# Mutating a nanobody against an Hsp90 ATPase activator family protein

The starting design is a nanobody (VHH) of 117 residues with no reliable modelled position on its target, an Activator of Hsp90 ATPase 1 family protein from Flavobacteriaceae. The structures and binding effects here may be plausible, but all are computed and none measured.

Target: MIPIVVKIETNASKEKIWQAITEVNQMTKWFFEKIPDFEAKVGFETSFNVKSTTRDFYHQWKVKEVMLYERISYAWNYKDIIGESLSVFEIEDVDGKSILTISCFGLESLPKNIPEFTRESCLGGWNYFANRLKEYLEK

Starting nanobody: EVQLVESGGGLVQPGGSLRLSCVGSGRTESIFIMGWYRQAPGQEPEFLARITRSGSAEYADSVKGRFTISRDLAKSTVYLQMDYLKPEDTAVYYCNASIGFSPIIAWGQGTQVTVSS

This is the structural model for those sequences.
Amino acid sequence: MIPIVVKIETNASKEKIWQAITEVNQMTKWFFEKIPDFEAKVGFETSFNVKSTTRDFYHQWKVKEVMLYERISYAWNYKDIIGESLSVFEIEDVDGKSILTISCFGLESLPKNIPEFTRESCLGGWNYFANRLKEYLEK
Amino acid sequence: EVQLVESGGGLVQPGGSLRLSCVGSGRTESIFIMGWYRQAPGQEPEFLARITRSGSAEYADSVKGRFTISRDLAKSTVYLQMDYLKPEDTAVYYCNASIGFSPIIAWGQGTQVTVSS
């Protein structure tokens, strides 16, 4: 299955991007506001509830890879829902600018009858959060 | 950000009809689902209907067959057609919008619907 991929180009440094995607006090400003804690440490777990129009989604994350200033990934699943995806954040330096690439793998493992898990929904969601992150970084 | 403004509420007799509108502004291209809820004084908010970007609609059992949700993507507007209104439909009606994944990112301020003889 082809992953969802969203890219951000910014003048922010790799260090500023890393801090924005790994420090909970920053993550809650562009990402999910309900994230209670986060550490960029392999094996770190966190969970939080997000209300949608029709149901609650109890998010469960587990950090899988950490390469300081370059790459972090975490597994992403939901309490009482079958399936799991993997979210990967990668930071590159290209021609004096930083490129952040967000990739989401494994959507096909989630129930197909839940509209929030469709490719259209997830692509829209990542585009929304990516745009908020770009704006946050360029303040 | 996304801002939502409802309109079309008012006073109507039982058996009558109303059409509510909810106009979105701001960063509306990210909206995946729009929906309608209502809340009567002293009661919990009640889900009524939602519609996806592709036009797929879902309704609460309490309004199925009487209410119809629709949208105009070009105008960033969602509508709720309400037919055969009953006194029990009296409430403040709110629209909301969510992005993909799930989170609701905006609520309107509400529009009053009163059904009485």

Numbering runs sequentially along each chain, rather than by an antibody scheme. Each round mutates the baseline, the best nanobody so far.

## Round 1: S30->N

What happens when S30 in CDR1 becomes asparagine? The mutant is predicted to bind worse. An amide replaces a small hydroxyl, but neither version docks convincingly, so contacts cannot explain the difference. S30 stays.

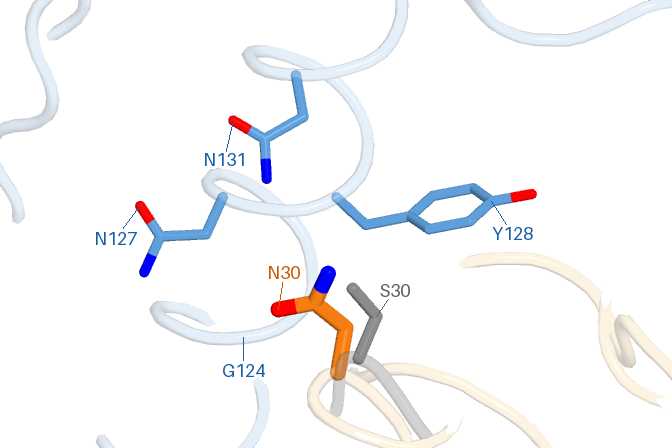
S30->N with target G124, N127, Y128 and N131, showing the old side chain in gray, the new in orange and target residues in blue. The close-ups each come from a single predicted structure, whose polar contacts are dashed; some don't hold up in repeat predictions, and the text doesn't count them.

## Round 2: F32->N

How does asparagine compare with the nanobody's F32, also in CDR1? It is predicted to diminish binding. Trading an aromatic ring for a polar group leaves the placement unresolved and the cause unclear. The baseline stands.

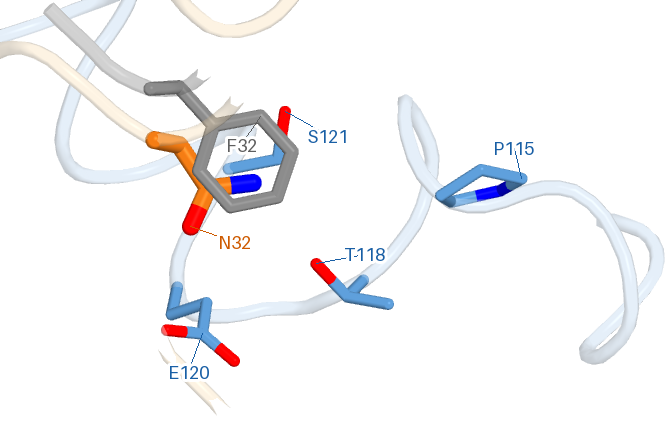
F32->N with target P115, T118, E120 and S121.

## Round 3: I33->E

What does a negative charge do at CDR1 position 33? I33->E is predicted to leave binding about the same. The nanobody still has no dependable pose, and the mutation is set aside.

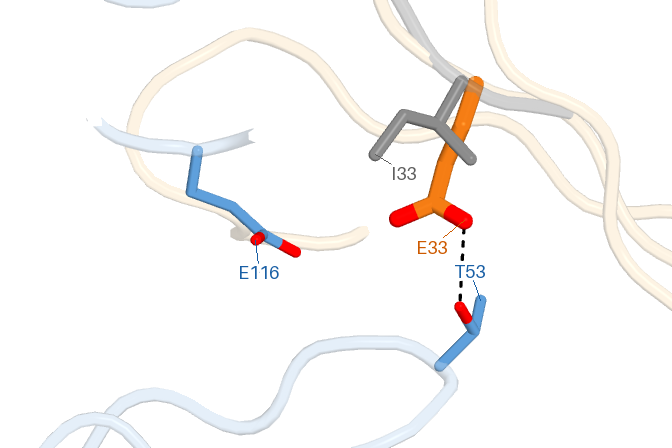
I33->E with target T53 and E116.

## Round 4: I99->R

And a positive charge in CDR3? I99->R is expected to give a weaker binder. With neither version reliably placed, there are no contacts to compare. The hydrophobic I99 stays.

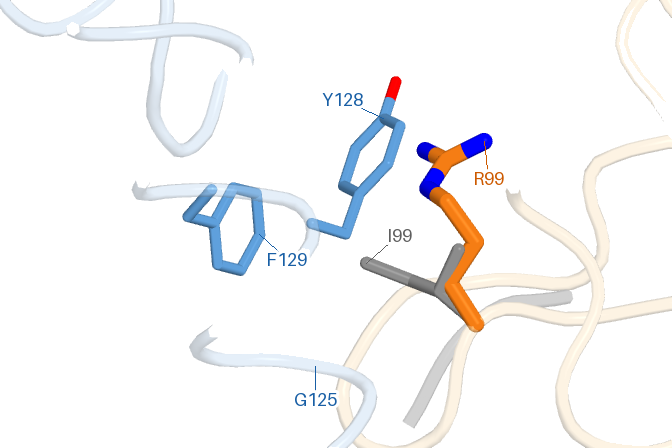
I99->R with target G125, Y128 and F129.

## Round 5: S102->G

What follows from removing the side chain of S102 in CDR3? The design is predicted to bind far more tightly. It now adopts a well-defined pose, with the G102 backbone hydrogen-bonding to S52 in a target loop. Glycine may permit a close approach or a backbone turn that serine hinders. This becomes the baseline.

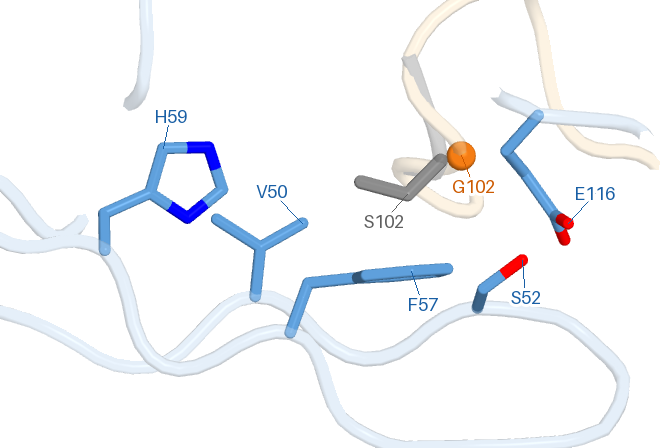
S102->G with target V50, S52, F57, H59 and E116.

## Round 6: F32->N and I33->L

How do F32->N and I33->L fare together in CDR1? The pair is predicted to boost binding, and both are carried forward.

The nanobody's F32 lay against target P115, E120 and S121, all helical. N32 gives up P115 but adds a hydrogen bond to S121, suiting this polar patch. L33 keeps isoleucine's contact with target E116 and exchanges T53 for P115. Nearby, nanobody R50 moves from target T53 and T54 to pack against P115 and form a salt bridge with E116, while nanobody S30 shifts from target Y128 to G124.

Neither mutation can take sole credit, since round 2 tested F32->N only before there was a settled pose.

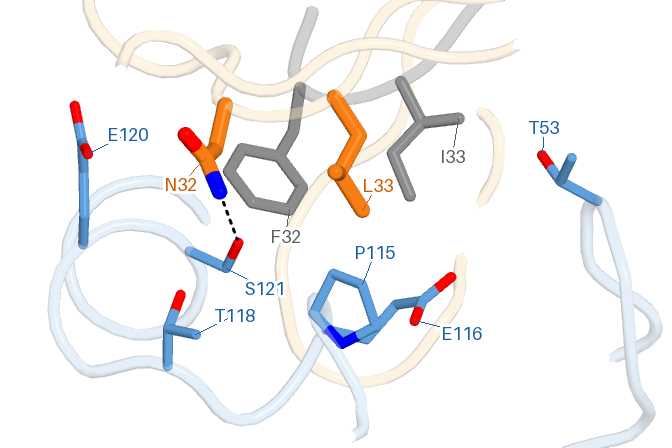
F32->N and I33->L with target T53, P115, E116, E120 and S121.

## Round 7: G100->Y

What is the effect of tyrosine at G100 in CDR3? It is predicted to destabilize the complex severely. G100 makes a backbone-to-backbone hydrogen bond with target S121, whereas the mutant has no trustworthy pose. So close to the helix, there is probably no room for a ring. Glycine stays.

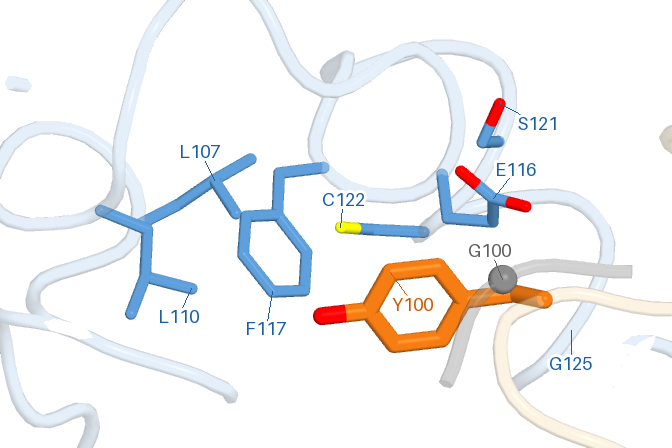
G100->Y with target E116, F117, S121, C122 and G125.

## Round 8: N32->K

How does lysine do in place of N32 in CDR1? The mutant is predicted to bind far worse. N32 rests against target E120 and S121, hydrogen-bonding to the latter; with lysine, the docking becomes uncertain. Pairing with E120 might look attractive, but the short amide seems to fit better. N32 remains.

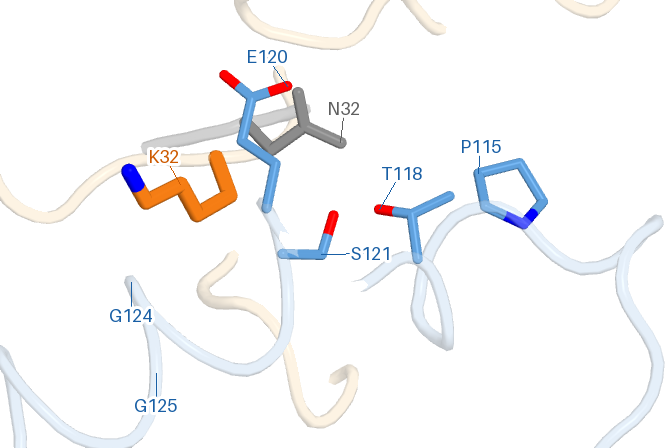
N32->K with target P115, E120, S121 and G124.

## Round 9: R53->Y

What about tyrosine at the nanobody's R53, in CDR2? The design is predicted to bind more weakly. Neither side chain touches the target consistently. Elsewhere, nanobody S30 moves from target G124 to Y128, and nanobody R50 and T52 gain contacts with target T54 and P115, respectively. These shifts offer no clear explanation, though losing a positive charge near an acidic patch could matter. Arginine stays.

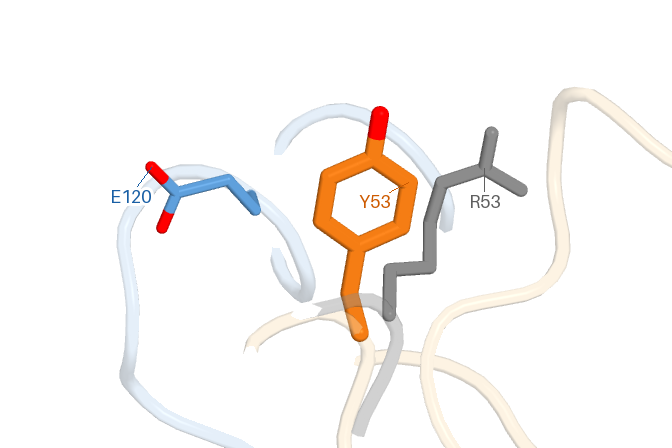
R53->Y with target E120.

## Round 10: R50->K

How does the other positive residue, lysine, compare with R50 in CDR2? R50->K is predicted to diminish binding. Lysine keeps the salt bridge to target E116 and the hydrogen bond to T54, but trades P115 for packing and hydrogen bonding with T53. Nanobody N32 also loses its contact with target E120 and its hydrogen bond to S121. Arginine's longer reach and flat tip may help align this region, and it is retained.

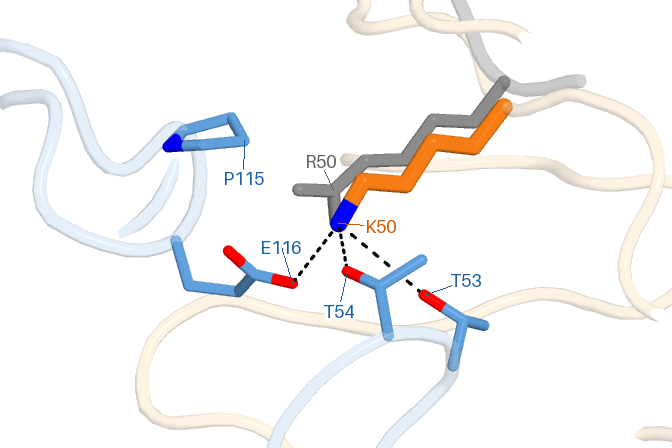
R50->K with target T53, T54, P115 and E116.

## Round 11: I105->L

What comes of swapping I105 in CDR3 for its isomer, leucine? The result is expected to be a weaker binder. Both pack against target Y128, but the hydrogen bonds from nanobody G102 to target S52 and from framework Y37 to the target T53 backbone disappear, as does framework F47's contact with T53. New contacts, including a hydrogen bond from nanobody S54 to target E120, apparently fail to compensate. Isoleucine's branching may help set the loop's position, and it stays.

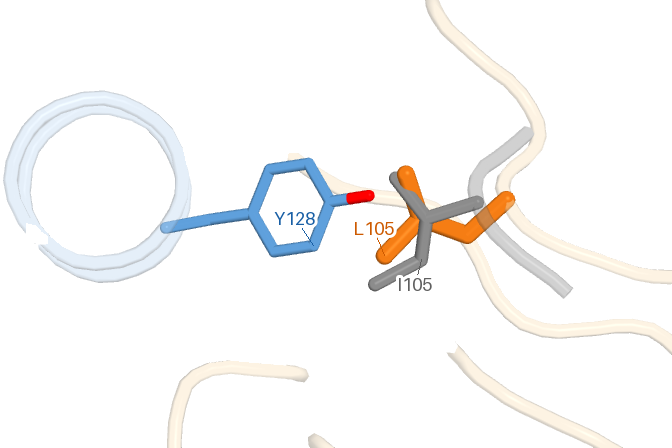
I105->L with target Y128.

## Round 12: G102->I

How does a hydrophobic residue fare at CDR3 position 102? G102->I is predicted to bind much more weakly. Glycine's backbone hydrogen-bonds to target S52, while isoleucine, like the original serine, yields no settled pose. Both results suggest that a side chain is unwelcome here, so G102 remains.

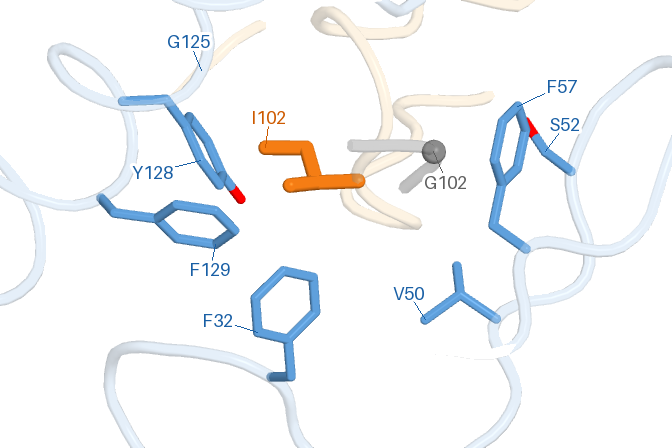
G102->I, laid onto the baseline's pose, with target F32, V50, S52, F57 and F129.

## Round 13: S98->R

What does arginine do at S98 in CDR3? It is predicted to destabilize the complex greatly. Serine only grazes target T53, yet the mutant cannot be placed reliably. The available space is probably too small for a long, charged side chain. The baseline is unchanged.

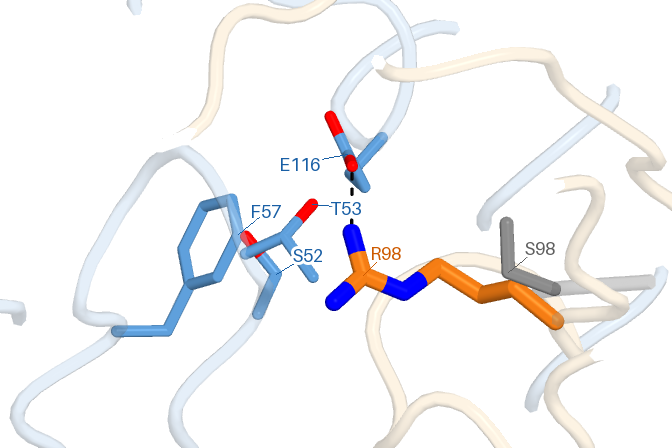
S98->R with target S52, T53, F57 and E116.

## Round 14: L33->R and R53->Y

What happens when L33->R in CDR1 accompanies R53->Y in CDR2? The combination is predicted to bind far worse. L33 had packed against target P115 and E116, nanobody R53 had no lasting contact, and now the whole pose is in doubt. R53->Y alone preserved a pose, which points toward L33->R or its interplay with the tyrosine. Neither is kept.

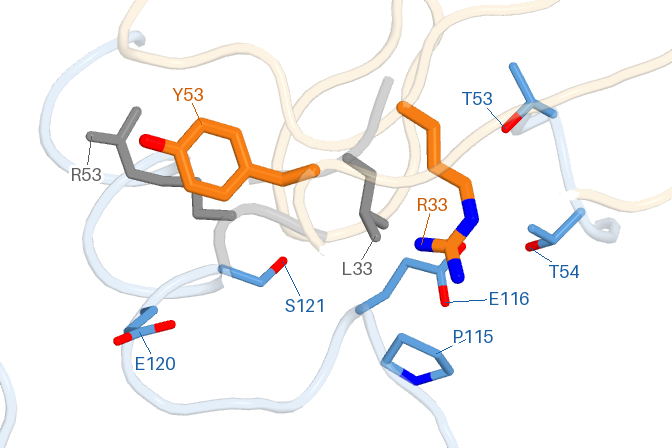
L33->R and R53->Y with target T53, T54, P115, E116 and E120.

## Round 15: S98->T

How does threonine fare at CDR3 position 98? S98->T is predicted to stabilize the complex. Serine's glancing contact with target T53 becomes a hydrogen bond. The added methyl may orient the hydroxyl without the crowding suspected for arginine. This is the new baseline.

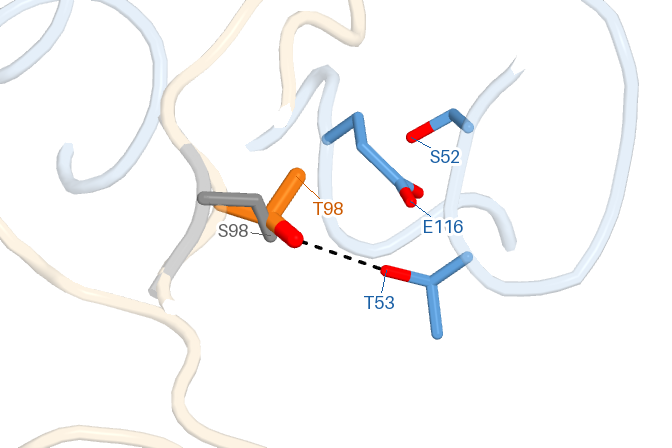
S98->T with target S52, T53 and E116.

## Round 16: F101->M

What is the result of methionine replacing F101 in CDR3? The mutant is expected to be a much weaker binder. F101 nestles among target F32, W76, C122, G125 and W126, with backbone hydrogen bonds to H59 and the E116 backbone. Methionine keeps W76, G125 and W126 and reaches F129, but loses the rest, including those hydrogen bonds. Nanobody N32 and R50 also lose packing against target E120 and P115, respectively. A rigid ring probably fills this aromatic pocket better than a flexible chain. F101 stays.

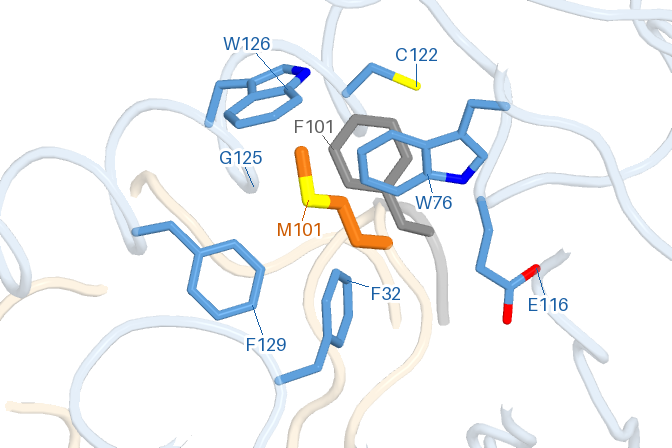
F101->M with target F32, W76, E116, C122, W126 and F129.

## The resulting design

The best design comes from round 15 and carries F32->N, I33->L, S98->T and S102->G. It has a confidently modelled interface and is predicted to bind far better than the start.

Final nanobody: EVQLVESGGGLVQPGGSLRLSCVGSGRTESINLMGWYRQAPGQEPEFLARITRSGSAEYADSVKGRFTISRDLAKSTVYLQMDYLKPEDTAVYYCNATIGFGPIIAWGQGTQVTVSS

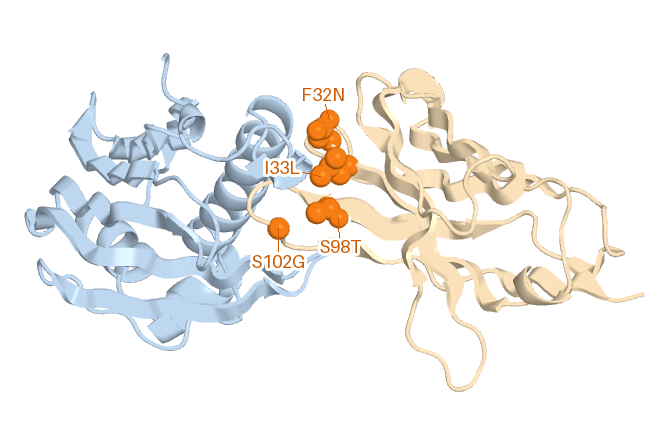
The whole final complex, with the target pale blue, the nanobody pale orange and side chains that differ from the start as orange spheres.

## What this target wants

The predictions favor an interface centered on CDR3. An aromatic F101 occupies the pocket lined by target F32, W76 and W126, flanked by glycines at 100 and 102 whose backbones bond to target S121 and S52. Hydrophobic I99 and I105 lie against target Y128. A small hydroxyl side chain at 98, preferably threonine, meets target T53, as do framework Y37 and F47.

Along the target's helical stretch from P115 to S121, the models prefer a short amide at nanobody position 32 together with leucine at 33, and arginine at 50 to pair with target E116.

They disfavor side chains at nanobody positions 100 and 102, and long positive residues at 32, 98 and probably 33. Even the conservative swaps R50->K, I105->L and F101->M are predicted to weaken binding, each disturbing contacts beyond the mutated position.